# A minibinder for a Bacillus Immunity 22 family protein

The target is an Immunity 22 family protein from Bacillus: MKNDVSLWLGCFSDFDELETYTEIKYNEDGDSIPSIFEKDFKLGYYDRDLVEKDWIPDAEDDIEKLLVDFSYDNQLIQQYNNIKLKSKYNTIILIYNYDYN

The starting minibinder is: KKIRFLLITVQPYMSNKQLELLRKLLNEQGGDRDARAAAKAAIEEVEEEEEEEEEQQQQVVRINEFIVDI

Here is the predicted structure of the unmutated complex.
């Protein structure tokens, strides 16, 4: 399995919108029902235990500020530090060990 | 309603030890920033103990913009 990290930056109105977008439900047999996020991006297989997400009230255009306090923020910031954002974002979704294509 | 996402992928940045620790910490999560701060501190302690096992890896960065309905 590869060690890749995939990062989504977006804009949602509030934390509840993010939670609804990423919510994974289960049917009576225990099978998962894909989230809207999984359907929109056609994620296929990924480790649902290796996901971090957050919503912040003030959108930022500084990737360092967007990534602060995630579990591997120093390592992630070093990898993304040369990227200049053209917009402000308030929503962060990280999937570790996943290479989105 | 349309939402714009910026997707950035980076390869490769996690050892198997890092991923296993992260999985354990996220499964124990309280879901708030304080829980992530505790997870971060635990990760930093483990990484300090593993300084002699550094790996050099190539970086591949891809940036794509997506627009989705919600």
């Amino acid at each position: 399995m590869k060690n890749d990290v995939s990062l989504w930056l977006g804009c949602f109105s509030d934390f509840d919108e993010l939670e609804t977008y990423t919510e994974i439900k289960y049917n009576e047999d225990g099978d998962s029902i894909p989230s809207i996020f999984e359907k929109d991006f056609k994620l296929g297989y990924y480790d649902r235990d290796l996901v971090e997400k957050d919503w912040i009230p003030d959108a930022e255009d500084d990737i360092e500020k967007l990534l602060v306090d995630f579990s591997y923020d120093n390592q992630l910031i070093q990898q993304y530090n040369n990227i200049k954002l053209k917009s402000k974002y308030n929503t962060i979704i990280l999937i570790y060990n996943y290479d989105y294509n | 309603k349309k939402i714009r996402f910026l997707l950035i992928t980076v390869q490769p940045y996690m050892s198997n030890k890092q991923l296993e620790l992260l999985r354990k910490l996220l499964n124990e999560q309280g879901g708030d920033r304080d829980a992530r701060a505790a997870a971060k501190a635990a990760i930093e302690e483990v990484e300090e103990e593993e300084e002699e096992e550094e790996e050099q890896q190539q970086q591949v960065v891809r940036i794509n913009e997506f627009i989705v309905d919600i």

Every structure and effect described here comes from computational prediction, and none has been measured.

## The binder's strands

The first mutant, F5L, shortens the binder's Phe5, which lies in the first strand against the target's Trp8, Gly10, Phe12, Tyr21 and Phe41. The model suggests that it leaves affinity lower than before. The leucine variant cannot be placed reliably; this aromatic pocket probably needs a ring to fill it.

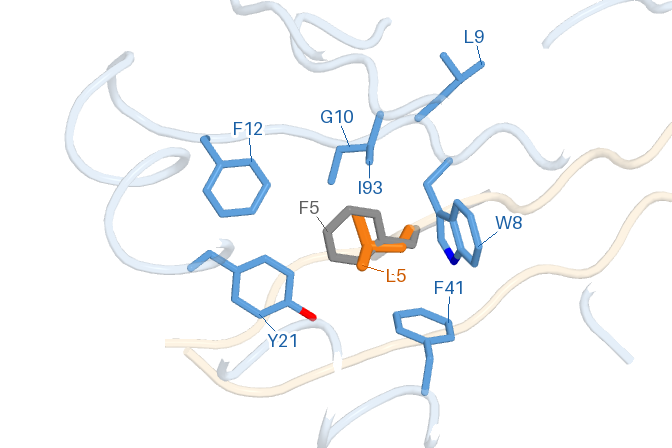
F5L, with the old side chain in gray, the new one in orange and target residues, including Trp8, Phe12, Tyr21 and Phe41, in blue. Throughout, dashed lines are the polar contacts of just the one model drawn; the text counts only contacts that most of the models share.

I63E puts a charge in the second strand, where the binder's Ile63 rests on the target's Ile83. Predicted binding holds steady, and the mutation is not adopted. The glutamate's position is uncertain, but the original hydrophobic contact seems to contribute little.

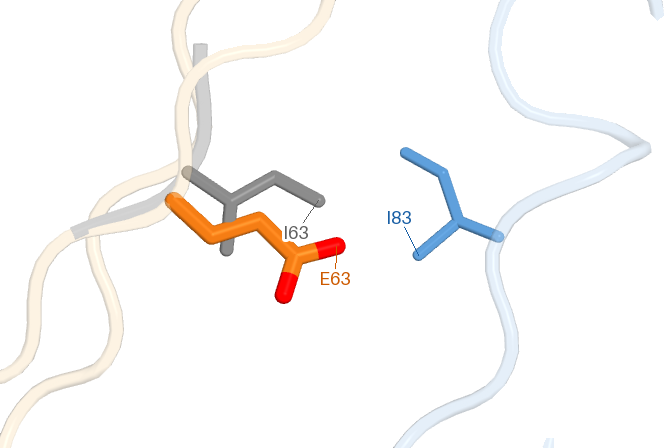
I63E beside the target's Ile83.

The next mutant combines L6K, Y13F and R33M. In the first strand, Leu6 touches the target's Leu9 and Tyr89, while Tyr13 pairs with the backbone of the target's Asn3; in the second helix, Arg33 forms a salt bridge with the target's Asp54. Together the mutations weaken predicted binding, and no dependable pose emerges. A charge in a hydrophobic site or the missing salt bridge could be responsible.

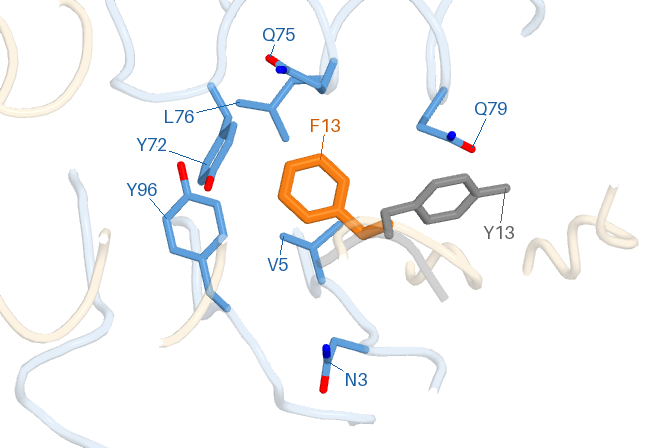
Y13F near the target's Asn3, Tyr72, Gln75 and Gln79.

Y13F returns alongside R36A. The binder's Tyr13 also contacts the target's Gln75 and Gln79, and Arg36, in the second helix, reaches the target's Asp54 and Phe70. This variant is predicted to bind better and becomes the working design. Phe13 keeps its backbone bonds and adds packing that includes the target's Val5, Tyr72, Leu76 and Tyr96, while Ala36 retains Phe70 without the salt bridge. Shedding the hydroxyl may ease burial of the ring, although either mutation could account for the gain.

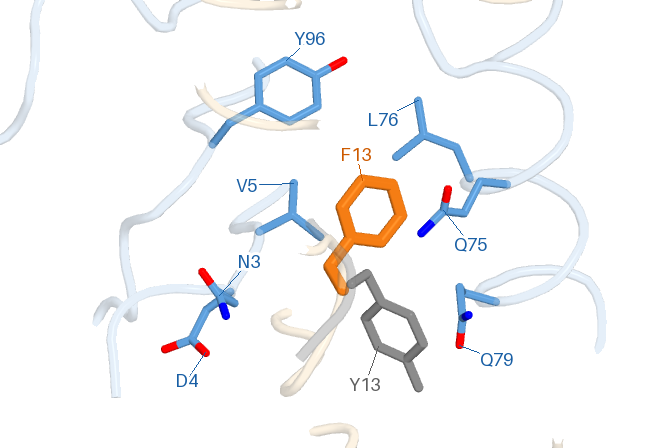
Y13F among the target's Val5, Gln75, Leu76, Gln79 and Tyr96.

## The second helix and the ends of the strands

E47K reverses a charge in the second helix, where the binder's Glu47 only grazes the target's Tyr72. Modelled affinity stays where it was, and the working design is unchanged. The lysine finds no lasting partner, as might be expected at the margin of an interface.

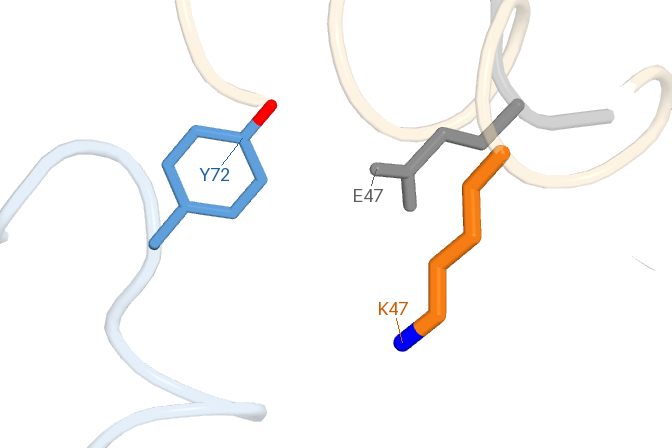
E47K near the target's Tyr72.

F13M and M14Q alter the end of the first strand. Both original residues bond to the backbone of the target's Asn3 and pack against its Tyr72 and Tyr96. The prediction is that binding deteriorates. With no trustworthy pose, the cause is open, but exchanging a ring for a flexible chain and a methionine for a polar amide may loosen this hydrophobic cluster.

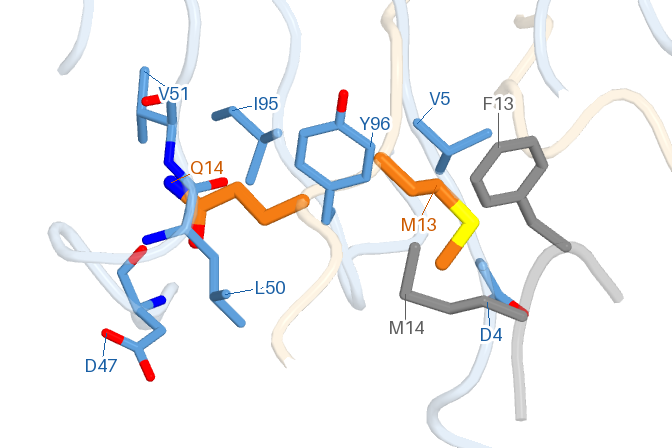
F13M and M14Q laid onto the earlier pose, near the target's Val5, Leu50 and Tyr96.

K1L, K40N and D69H change three separate sites. The binder's terminal Lys1 and helical Lys40 form salt bridges with the target's Glu17 and Asp73, respectively, while Asp69 in the second strand brushes the target's Asp40. The set weakens computed binding and yields no reliable structure. Losing both lysines plausibly costs attraction to these acidic residues.

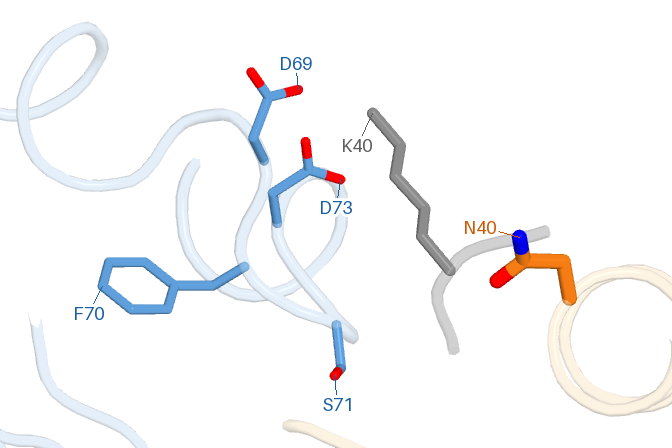
K40N laid onto the earlier pose, near the target's Ser71 and Asp73.

K40Q removes the same bridge to the target's Asp73, this time with V68W, which enlarges a second-strand valine lying against the target's Asp40 and Phe41. The variant is expected to bind worse, and its placement is again uncertain. The lost charge, crowding by tryptophan, or both may be to blame.

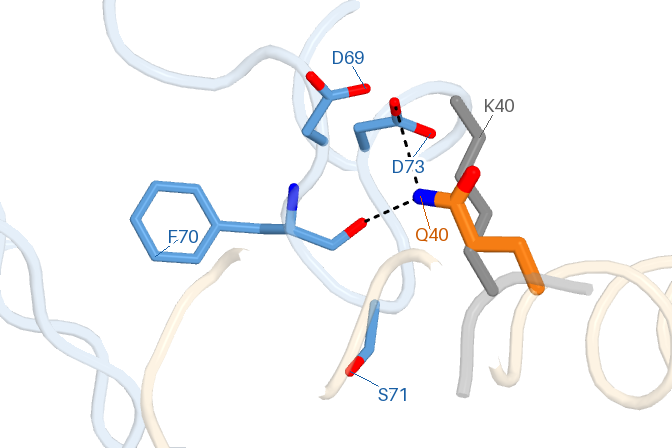
K40Q beside the target's Ser71 and Asp73.

## The first strand and the loop between the helices

Q11K replaces a first-strand glutamine that hydrogen-bonds to the target's Asp4, and G31Y replaces a loop glycine that pairs with the backbone of the target's Lys53. The model suggests that affinity falls. Lys11 gains a salt bridge to the target's Asp99 and Tyr31 leans on Lys53, but both original hydrogen bonds disappear. The loop may depend on a backbone shape that glycine adopts most easily.

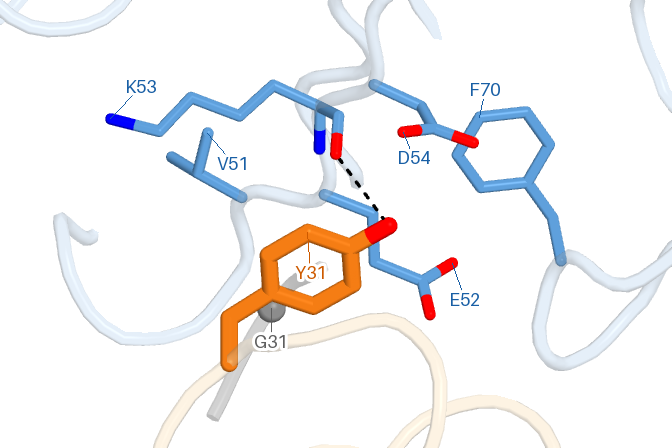
G31Y beside the target's Glu52, Lys53 and Asp54.

P12I changes a first-strand proline that makes only glancing contact with the target's Asn3 and Asp4. Predicted binding improves greatly, and the mutation is carried forward. Ile12 takes over the backbone pairing with Asn3 and packs against the target's Val5, Tyr72, Gln75 and Tyr96. The binder's Phe13 shifts to the target's Met1, with which Met14 now pairs. Proline lacks an amide hydrogen and interrupts strands, so isoleucine probably both regularizes the pairing and fills the hydrophobic site.

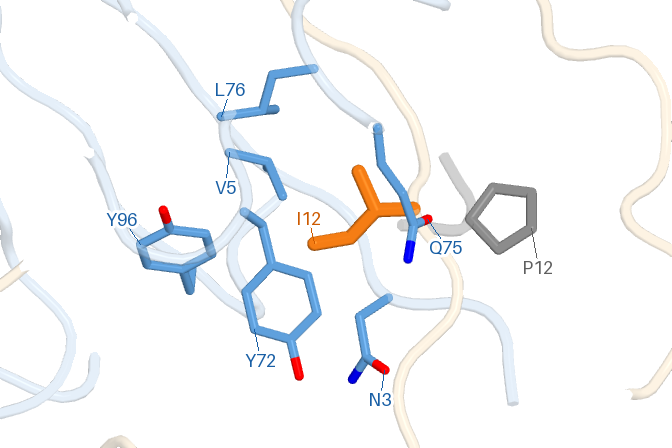
P12I, with the old binder laid onto the new pose, among the target's Asn3, Val5, Tyr72 and Tyr96.

## The aromatic pocket

I3F and F5I swap two side chains along the first strand: Ile3 touches the target's Phe12, and Phe5 occupies the aromatic pocket. The swap sharply weakens predicted binding. Phe3 reaches the target's Gly10, Phe12, Tyr21 and Phe41, while Ile5 holds only Trp8 and Phe41, and the binder's Arg62 loses its salt bridge to the target's Asp99. A ring entering from position 3 appears to be a poor substitute.

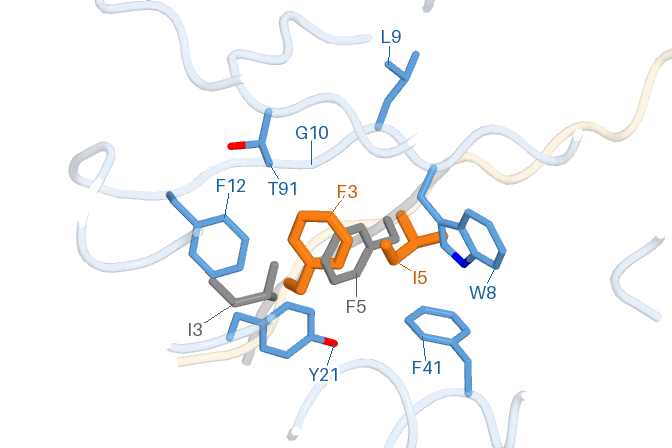
F5I and I3F against the target's Trp8, Phe12, Tyr21 and Phe41.

I3V and F5V shrink the same pair, while K40F removes the helical lysine that meets the target's Ser71 and Asp73. This variant is computed to bind far worse. Val3 still touches the target's Phe12, but Val5 loses Gly10, Phe12 and Tyr21, and Phe40 trades the salt bridge for contact with the target's Tyr72. An underfilled pocket would agree with F5L, though the other mutations may add to the loss.

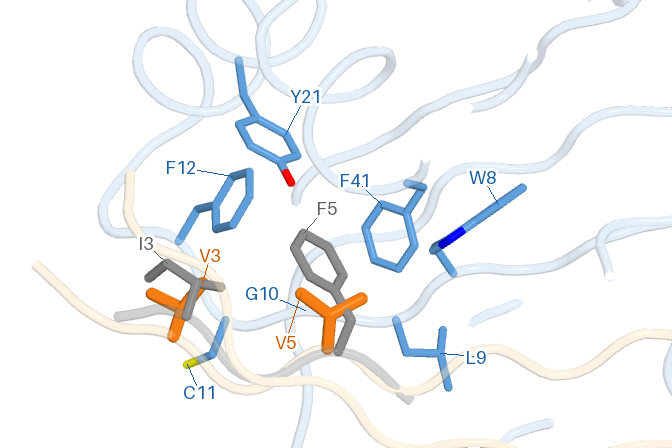
F5V and I3V near the target's Trp8, Phe12, Tyr21 and Phe41.

## Helix packing and strand pairing

A36S adds a hydroxyl to the second-helix alanine, which now sits against the target's Glu52 and Phe70. The model puts affinity far lower than before. Ser36 keeps Phe70 and even hydrogen-bonds to Glu52, so the contacts do not explain the drop. Burying a polar group may be costly here, and serine also favors helices less than alanine does.

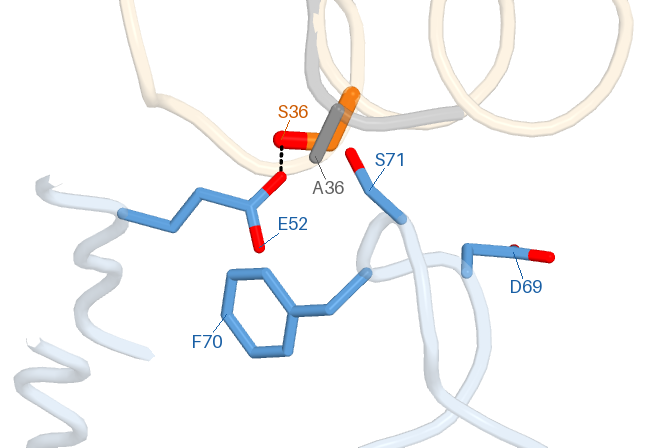
A36S beside the target's Glu52 and Phe70.

I8L, V10T and N16P come together. In the first strand, Ile8 and Val10 pair with the target's Leu7 and Val5, respectively, and both touch its Tyr80; in the first helix, Asn16 touches the target's Met1. Predicted binding improves, and all three enter the working design. Leu8 adds packing on the target's Leu9 and Ile83 and a backbone hydrogen bond to Tyr80. Thr10 preserves the valine's contacts, and Pro16 has no stable partner. Leucine may fit the groove better, or proline may steady the start of the helix; their shares cannot be separated.

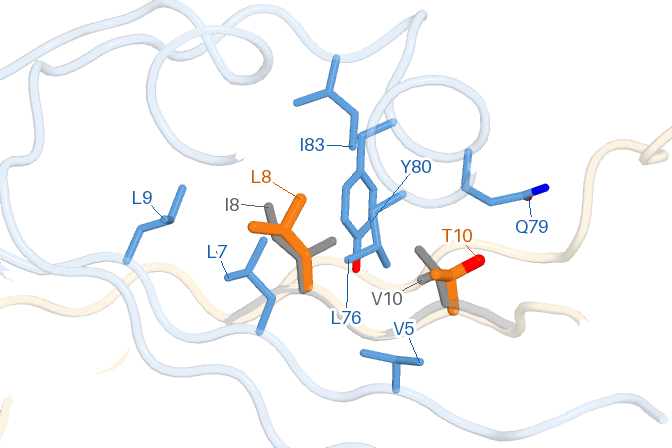
I8L and V10T along the target's Val5, Leu7, Leu9, Tyr80 and Ile83.

Q11N shortens the glutamine that contacts the target's Lys2, Asn3 and Asp4, and I63E again replaces the isoleucine on the target's Ile83. The pair leaves predicted binding essentially as it is and is not kept. Asn11 loses Asp4 but gains a backbone hydrogen bond to the target's Gln79, while Glu63 scarcely reaches Ile83. Both positions seem to allow some latitude.

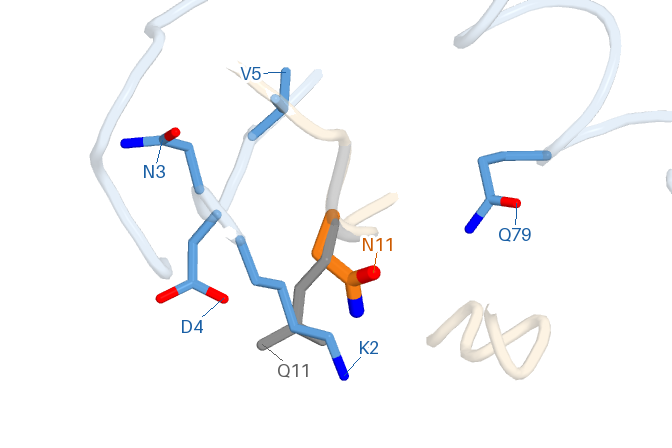
Q11N near the target's Lys2, Asp4 and Gln79.

## The second helix and its flanking loops

A36E replaces the alanine on the target's Glu52 and Phe70, and Q59I replaces a loop glutamine that hydrogen-bonds to the target's Lys2 and Gln79. The variant is predicted to bind far worse. Glu36 makes no sustained contact, and Ile59 touches Gln79 without either hydrogen bond. Repulsion from Glu52 is a plausible cause, though the loop's losses may also count.

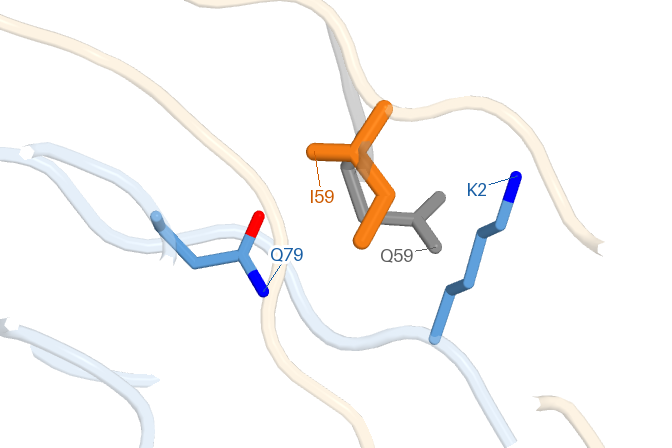
Q59I near the target's Lys2 and Gln79.

G31A, D32N and R33L span the entry to the second helix. The binder's Gly31 pairs with the target's Lys53, which Asp32 just skims, and Arg33 bridges to the target's Asp54 while bonding to the backbone of its Leu66 and Val68. The model suggests a large drop in affinity, so the working design stands. Ala31 keeps the backbone bond and Asn32 touches the target's Phe15. Leu33 still packs against the target's Asp54 and Phe70 but cannot make the arginine's polar bonds, a likely though unisolated cause.

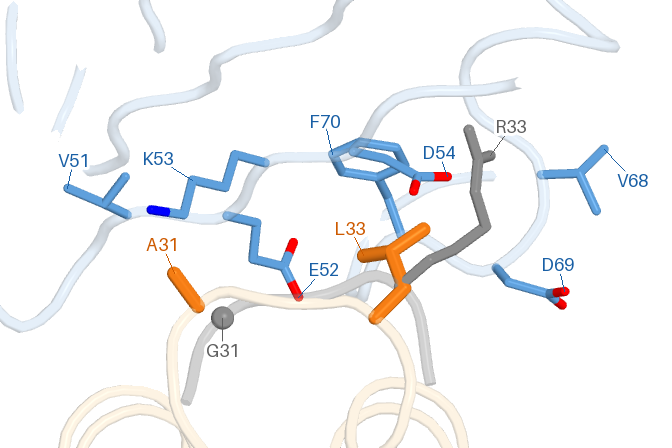
R33L and G31A near the target's Lys53, Asp54, Val68 and Phe70.

## What the target wants

The best design carries I8L, V10T, P12I, Y13F, N16P and R36A, and is predicted to bind far better than the starting one, with a confidently modelled interface: KKIRFLLLTTQIFMSPKQLELLRKLLNEQGGDRDAAAAAKAAIEEVEEEEEEEEEQQQQVVRINEFIVDI

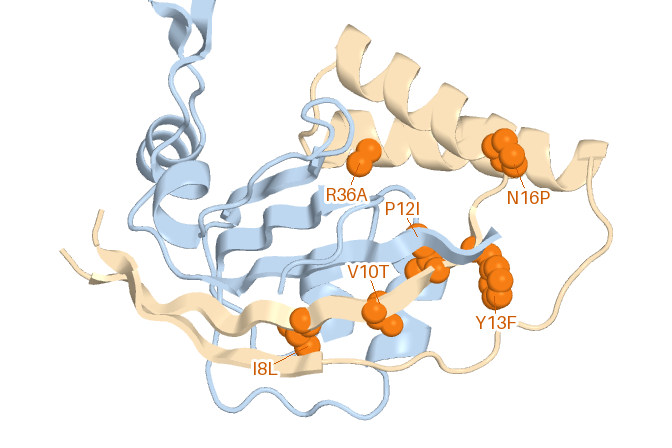
The final complex, with the target in pale blue, the binder in pale orange and side chains that differ from the start as orange spheres.

The predictions favor an uninterrupted binder strand paired with the target's backbone from Met1 to Leu9. Along it, the clearest preferences are Phe5 in the pocket formed by the target's Trp8, Phe12, Tyr21 and Phe41, and isoleucine over proline at position 12, facing the target's Val5, Tyr72 and Tyr96. Hydrophobic side chains at binder positions 8, 13 and 14 also appear suitable, on evidence from combined mutations.

In the second helix, the predictions favor a small nonpolar residue at position 36, against the target's Phe70. Less directly, they support keeping Gly31 in the preceding loop, along with Arg33 and Lys40 opposite the target's Asp54 and Asp73. Binder positions 47 and 63 tolerate the charge changes tried. The changes to avoid are smaller aliphatic residues at position 5, serine and probably glutamate at position 36, and removal of those basic side chains.